The target is the Surface-adhesin protein E-like domain-containing protein from Caulobacteraceae.

Target sequence: MRPAAAALIAIATVASSGLASAQSSYLWEELGSSDGMTVSYNPLTVRHTDGQVSFLEKVSFASPVPISNGKKMSYYTVEMTIACAADTYAHANYTVYGGDGDVIPNVQDPTPAGMNPIPPEGAPIAFKAKFCK

Starting binder, a 71-residue minibinder: MDEKKVKKFAEKAIKLLKKPPSKKNQDKLRKLLKDNKKKVAAVVEEPELYMDDIQLMKFLMAPKDYGIPIN

In silico complex, binder last:
């Protein structure tokens, strides 16, 4: 009986440290950083369908960015889809997060409509290199 | 940093961000951002002086997508 309580404390301590560490390792793989932005993706969300690859992208800011209503954005997530043969990409499902990981609501989705050319530099070309043969 | 110069830069960036992201428009925006790195930083530090939220989100997505190497 006492081992279960000690195991719960140890599991909670180790599990909190291990879960936080393991979730950081499993949830987000870093692609790269530049100019105070870090681009990551969630490997568990990668799907290949009909010559396209989609995944959840995270963009984190070293210095949280002020937005309206006194809130600061620490990171956003967005689904990226790459059409490997067509050399195009799109975003969908944009979500903004504060420092505590809370969703900041009512931020209008900034993404352009449709599939667009992959530029010669930036996150889309790097993800194309990673996921397209 | 001269606020009027930063505001003029921000207006140029906003106009380019309204255009379809063709290769030509992506290249123009990439050049503008690379040539004005200090003004980009000034906008990000105090964005309410230069942009509303939607303009800012488009602006922040542009370096990641169009113009800054990611390693």
């Amino acid at each position: 009986m006492r081992p279960a309580a000690a195991a719960l404390i140890a599991i909670a301590t180790v599990a909190s440290s291990g879960l936080a560490s393991a979730q950081s390792s499993y949830l987000w793989e870093e692609l790269g950083s530049s100019d105070g932005m870090t681009v990551s993706y969630n490997p568990l969300t990668v799907r290949h369908t009909d010559g396209q690859v989609s995944f959840l992208e995270k963009v984190s800011f070293a210095s949280p960015v002020p937005i309206s209503n006194g809130k600061k954005m620490s990171y956003y997530t967005v689904e990226m889809t790459i059409a490997c043969a067509a050399d195009t990409y799109a975003h969908a499902n944009y979500t903004v997060y504060g420092g505590d990981g809370d969703v900041i609501p009512n931020v209008q989705d900034p993404t352009p409509a449709g599939m667009n050319p992959i530029p010669p530099e930036g996150a889309p070309i790097a993800f194309k290199a990673k996921f397209c043969k | 940093m001269d606020e009027k110069k930063v505001k003029k830069f921000a207006e140029k960036a906003i106009k380019l961000l309204k255009k379809p992201p063709s290769k030509k428009n992506q290249d123009k925006l990439r050049k503008l951002l690379k040539d004005n790195k200090k003004k980009v930083a000034a906008v990000v530090e105090e964005p309410e002086l230069y942009m509303d939220d939607i303009q800012l989100m488009k602006f922040l997505m542009a370096p990641k997508d169009y113009g800054i190497p990611i390693n």

All structures and binding effects here are computed, not measured, and any of them could be wrong.

The first design combines P21V, L56R and K64R. It is predicted to be strongly damaging, so the starting binder remains the working design. V21, in a loop, still touches the target's P112 and N116. On helix 4, L56 sits lightly against V65, P66 and I67 of the target, and R56 instead hydrogen-bonds to the backbone of P66. R64 keeps the salt bridge to the target's E57 that K64 makes, but exchanges a hydrogen bond to H91 for one to Y76. One possible reason for the loss is the charge that R56 brings close to V65 and I67, though three changes arrive together.

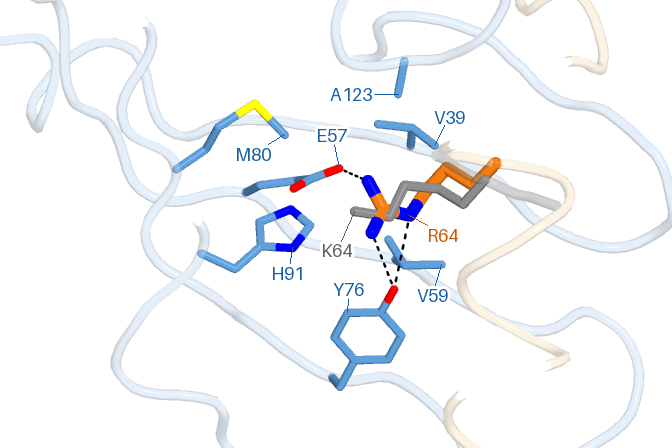
K64R, with the old side chain in gray, the new one in orange and target residues including E57, Y76 and H91 in blue. Throughout, dashed lines are the polar contacts of just the one model drawn; a bond that most other predictions lack is treated as absent in the text.

The next design pairs I54F with L56R, both on helix 4. It is expected to hurt binding badly, and neither change is kept. In the working design, I54 rests on the target's Q108 and P110, while L56 lies near V65, P66 and I67. The model finds no reliable placement for the variant, so its new contacts can't be read. F54 is bulkier and R56 is charged; either could disturb a close fit, and this pair doesn't separate them.

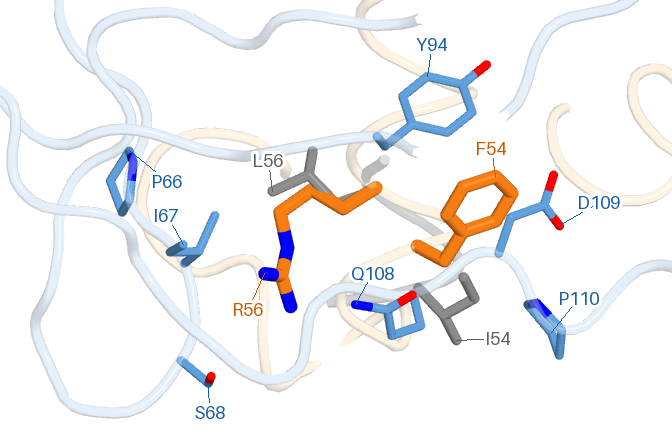
I54F and L56R beside target residues including P66, I67, Q108 and P110.

R30Y and L56D come next. This design underperforms in silico by a wide margin, and the working design stays as it was. R30, on helix 2, lies against the target's P120, and L56 again borders V65, P66 and I67. Here too the predicted placement is too uncertain to show what Y30 or D56 would touch. D56 puts a negative charge where a greasy side chain had nonpolar neighbours, which may contribute, but the part played by R30Y is unknown.

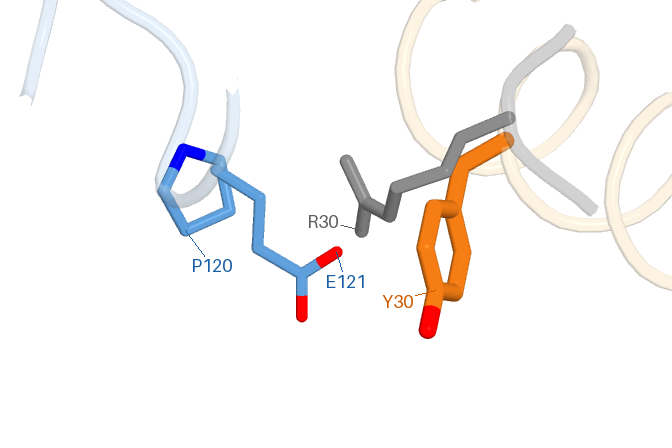
R30Y laid onto the earlier design's pose, near target residues P120 and E121.

Now K24E on helix 2 is combined with I54V on helix 4. The pair is predicted to bind better, and both changes are carried forward. Residue 24 has no steady contact with the target before or after. V54, one carbon smaller than I54, keeps its contact with the target's Q108 but loses the one with P110. Elsewhere, the binder's I70 gains G36 and F61, while V44 loses V65. The smaller side chain may simply sit more easily here, but the contacts don't settle the matter.

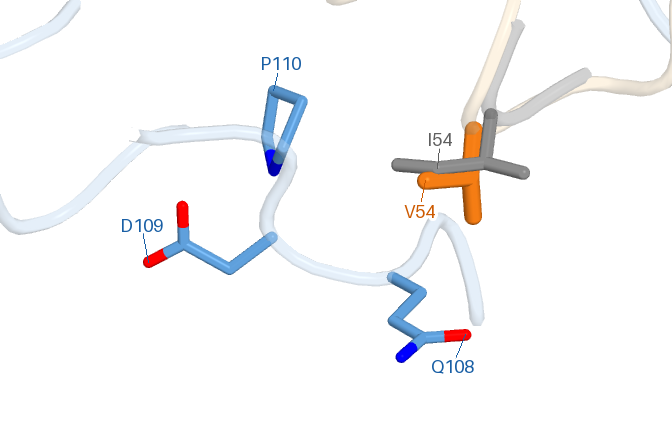
I54V beside target residues Q108, D109 and P110.

On this new working design, E11K on helix 1 is tried with G67N in the loop after helix 4. The modelled interaction gets much weaker, and both are dropped. Residue 11 touches nothing on the target in either version. G67 lies near the target's E121 and G122, whereas N67 ends up near S33 and S34 because the whole binder settles differently. In that placement K64 loses its salt bridge to E57, and the binder's D65 comes close to the target's E121, negative beside negative. Those two electrostatic losses are a plausible reason for the drop.

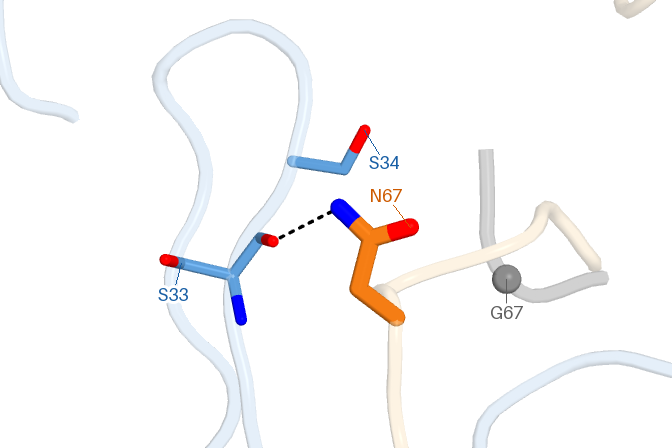
G67N, with the old binder laid onto the new pose, near target residues S33 and S34.

The next design has V54I, which restores the original residue, and K58R. It is predicted to bind worse, so V54 and K58 stay. I54 touches the target's P110 but no longer Q108. R58 keeps K58's contact with P110 and adds a hydrogen bond to that residue's backbone, while I70 loses G36. An extra hydrogen bond evidently doesn't rescue the pair. The result agrees with the earlier gain from valine at 54, although K58R could share the blame.

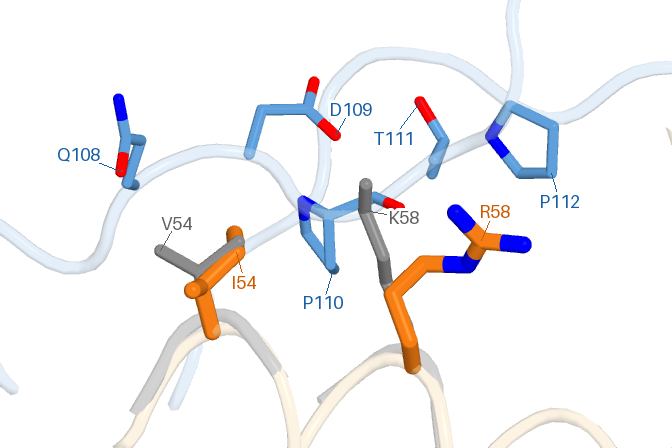
V54I and K58R beside target residues including Q108, P110 and P112.

Q26W, D53Y and M57D follow. The trio is predicted to be severely damaging and is not kept. In the working design, Q26 hydrogen-bonds to the backbone of the target's P117, D53 hydrogen-bonds to S68 through both its side chain and its backbone, and M57 lies against M73, Y94 and P110. No trustworthy placement emerges for the variant. D57 would put a charge where M57 meets M73, and Y53 can't repeat the charged contact of D53, so there are several candidate causes and no way to rank them.

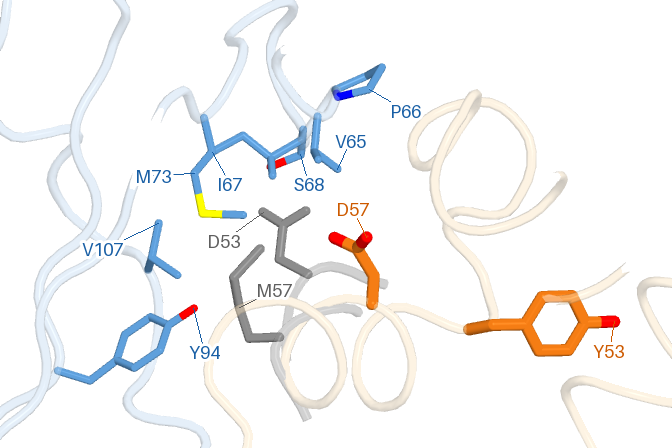
M57D and D53Y laid onto the earlier design's pose, near target residues including S68, M73 and Y94.

S22M, K23R and K64M are then made together. This design falls far behind in silico, leaving the working design unchanged. S22 grazes the target's P117, and M22 has no steady contact; R23 gains a hydrogen bond to the backbone of I118. M64 still touches M37, V39 and V59, but the salt bridge to E57 and the hydrogen bond to H91 are gone. I70 also loses its contacts with D35, G36 and M37. Methionine carries no charge to answer E57, which may account for part of the loss.

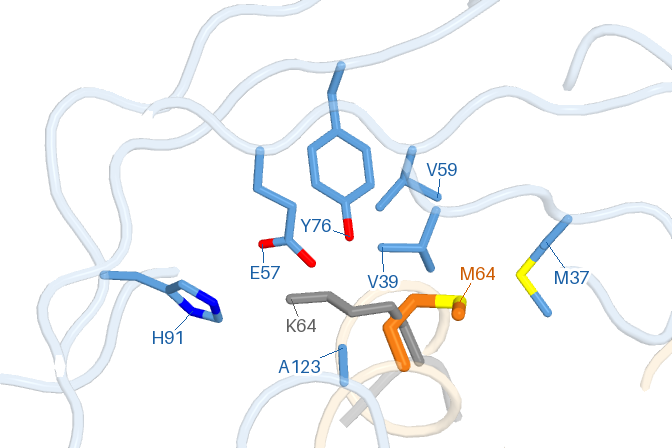
K64M beside target residues including V39, E57, V59 and H91.

The next three changes, Q55E, P63L and G67N, all fall on or just after helix 4. Together they outperform the working design in silico, and all three are carried forward. Residue 55 has no steady target contact, and residue 63 stays only lightly against the target's M37. N67 now makes a firm contact with E121, where G67 was merely close. K64 gives up its contacts with V39 and the side of A123, yet keeps the salt bridge to E57. A polar amide beside a charged glutamate is a reasonable match, but G67N did poorly alongside E11K, so its benefit depends on its setting.

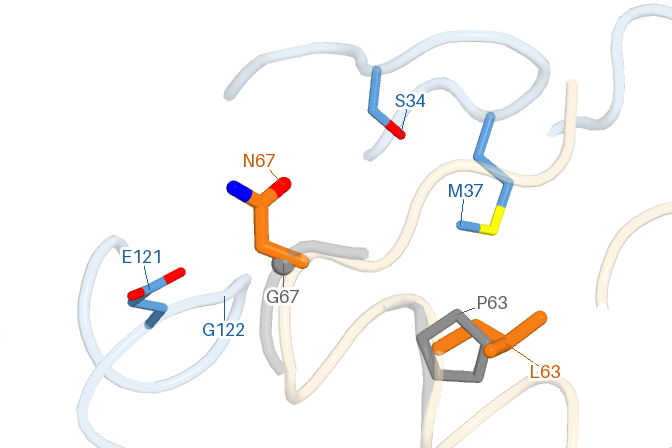
G67N and P63L beside target residues S34, M37, E121 and G122.

Q26L, K34N and D65P come next. They are expected to hurt binding greatly, and none is kept. L26 loses the hydrogen bond to the backbone of the target's P117, and N34 loses the salt bridge K34 makes with E121. D65 hydrogen-bonds to Y89; P65 can't, and in a shifted placement it lies against S33, S34, M37 and V39. The binder's K37 gains a salt bridge to D35, but that doesn't make up for the rest. Losing three polar contacts at once is the likeliest reason.

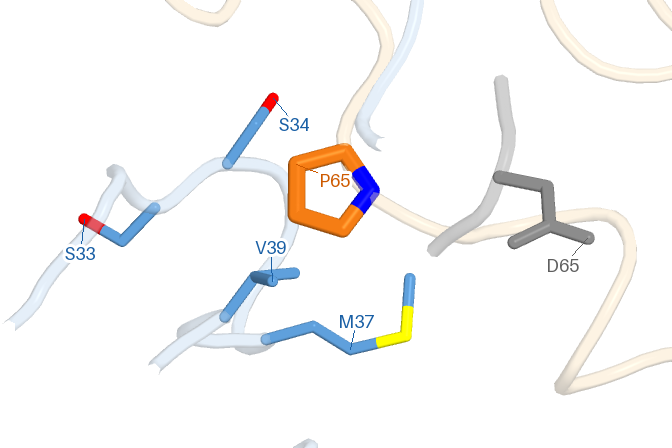
D65P, with the old binder laid onto the new pose, near target residues S33, S34, M37 and V39.

A design with Q26I, K64S and N71K is predicted to be tolerated, coming out about level with the working design, which is retained. I26 trades its hydrogen bond for contact with the target's P117 and P119. S64 gives up the salt bridge to E57 and the hydrogen bond to H91, keeping V59 and the backbone hydrogen bond to A123. K71 holds on to D35 and adds G36, and R30 picks up a salt bridge to E121. These new contacts may offset the lost ones, so K64's charge isn't indispensable in every setting.

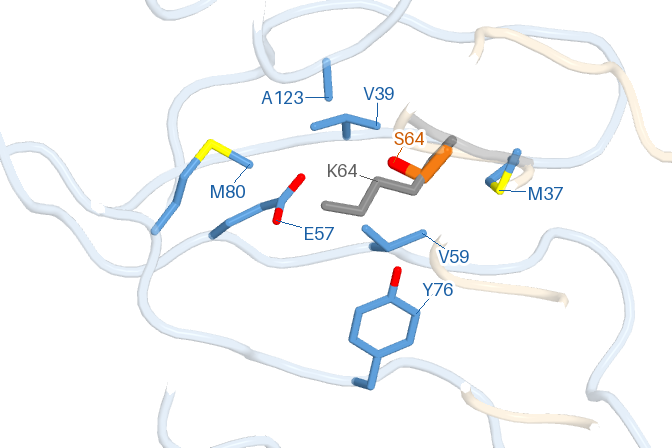
K64S beside target residues including E57, V59, Y76 and A123.

E48P, K58Y and K64F are tried as a group. The modelled interaction becomes far weaker, and the working design stands. P48 loses E48's light touch on the target's P66. Y58 keeps P110 and adds P112. F64 reaches M37, V39 and V59 but makes neither the salt bridge to E57 nor the hydrogen bond to H91. M61 also loses P110, and I70 loses its backbone hydrogen bond to D35. As with M64, a nonpolar side chain leaves E57 unanswered, which is probably part of the problem.

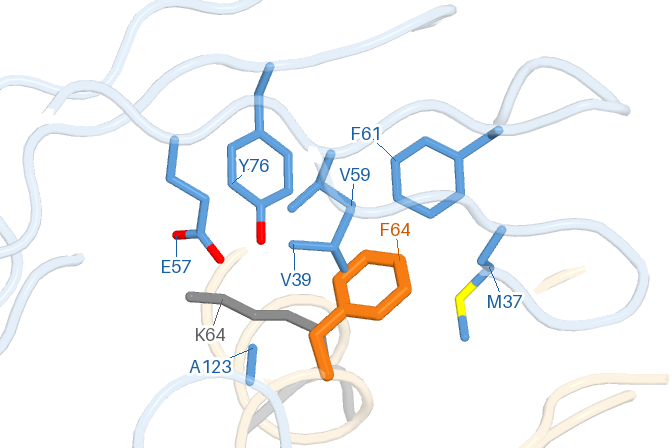
K64F beside target residues including M37, V39, E57 and V59.

Q26Y, M61W and P69Y make up the next design. It is predicted to bind much worse, and nothing is carried forward. Y26 keeps the hydrogen bond to the backbone of the target's P117 and adds contact with P117 and P119. M61 spans Y76, H91, Y94, P110 and T111; W61 touches only P110 and P112. Residue 69 stays loosely placed near the S34 loop. Tryptophan is large and rigid, so it may not fit where flexible methionine does, and the losses at N67 and I70 could add to the effect.

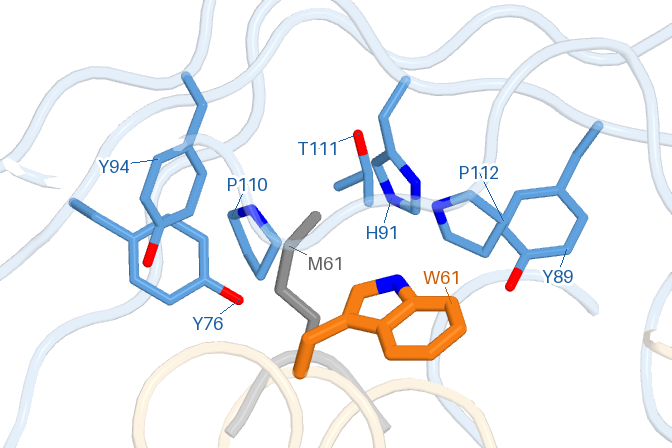
M61W beside target residues including Y76, H91, Y94, P110 and P112.

E45I, L56K and K64R are then combined. This design does far worse in silico, and the working design is kept. I45 loses a light touch on the target's P66, and K56 hydrogen-bonds to that residue's backbone. R64 looks well placed: it keeps the salt bridge to E57 and the hydrogen bond to H91, and adds one to Y76. The contacts at 64 therefore don't explain the drop. The charge of K56 near V65 and I67 is a more plausible cause, though M61 and I70 lose contacts too.

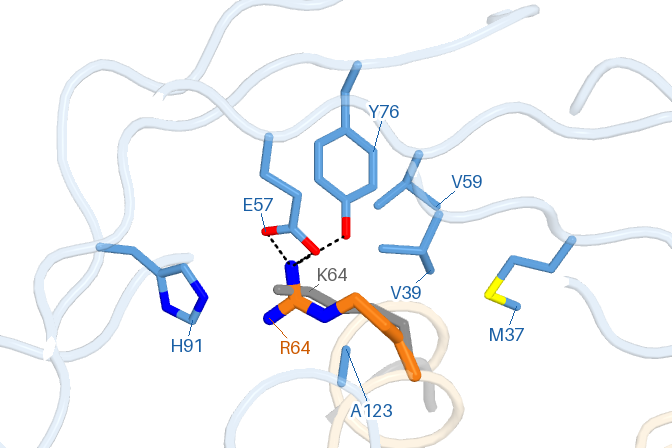
K64R beside target residues including E57, Y76, H91 and A123.

The following design has K5E, D52T and M57Q. It is predicted to be advantageous, and all three changes join the working design. Residues 5 and 52 make no steady contact with the target in either version. Q57 gives up M57's contact with M73, keeps Y94 and P110, and gains a hydrogen bond to N106. V44 also regains V65. Glutamine is polar but uncharged, so it can pair with N106 while staying against Y94 and P110, which probably helps.

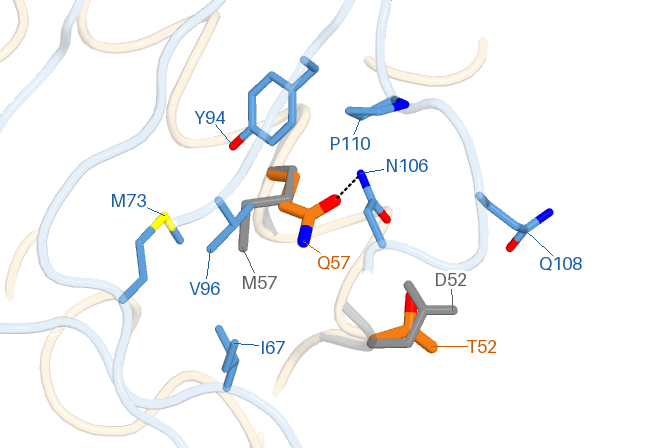
M57Q and D52T beside target residues including M73, Y94, N106 and P110.

K58H, Y66W and N71Q are made last. They are predicted to be heavily damaging, and none is kept. H58 only skims the target's P110 and P112, where K58 has a firm contact with P110. W66 rests on P119 just as Y66 does, and Q71 keeps D35 while adding G36. Q57's hydrogen bond moves from N106 to Y94. The shorter reach of histidine may weaken the contact at P110, but the contacts don't account for so large a drop.

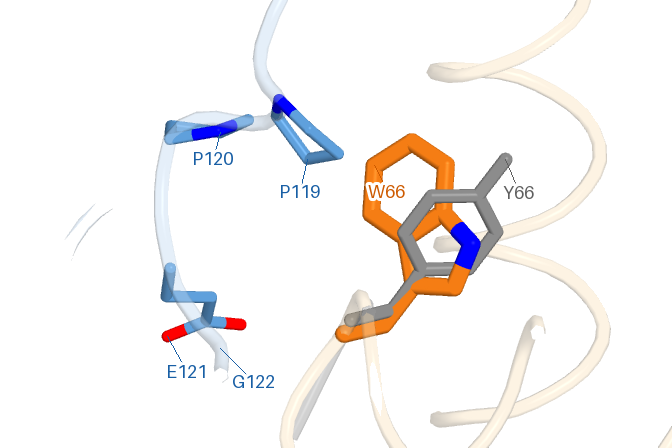
Y66W beside target residues P119, P120, E121 and G122.

The best design overall is therefore the one that gained K5E, D52T and M57Q, on top of K24E, I54V, Q55E, P63L and G67N. It is predicted to bind far better than the starting binder.

Final sequence: MDEKEVKKFAEKAIKLLKKPPSKENQDKLRKLLKDNKKKVAAVVEEPELYMTDVELQKFLMALKDYNIPIN

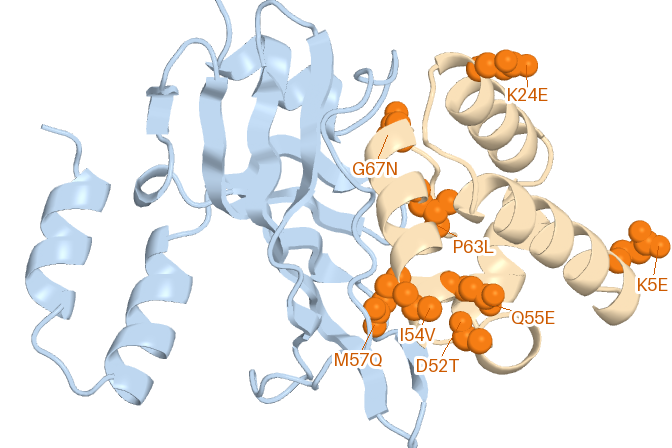
The whole final complex, with the target in pale blue, the binder in pale orange and the side chains that differ from the start as orange spheres.

The predictions favor a binder whose helix 4 carries most of the interface. Position 54 wants a small nonpolar side chain beside the target's Q108 and P110: valine fares better than isoleucine, and phenylalanine appears only in a failed pair. Leucine looks best at 56, near V65, since arginine, lysine and aspartate all appear in poor designs, though never alone. At 57, neutral glutamine suits Y94, P110 and N106; aspartate was in a failed trio. Flexible methionine at 61 spans Y76 to T111, which tryptophan did not.

Lysine is the safest choice at 64, facing E57 and H91. Methionine, phenylalanine and arginine came with large losses, but serine broke even in one combination. Lysine is also favored at 58, against P110, because arginine, tyrosine and histidine all came with losses. D53 at S68 and D65 at Y89 are polar contacts worth keeping.

On helix 2, Q26 bonds to the backbone of P117, though isoleucine was tolerated in one setting, and K34 answers E121. Asparagine at 67 can also meet E121, but its value depends on the changes around it. What to avoid, above all, is charge near V65 and I67, bulk at 54 or 61, and giving up several polar contacts at once. Most changes were tested in groups, so these lessons are leads rather than rules.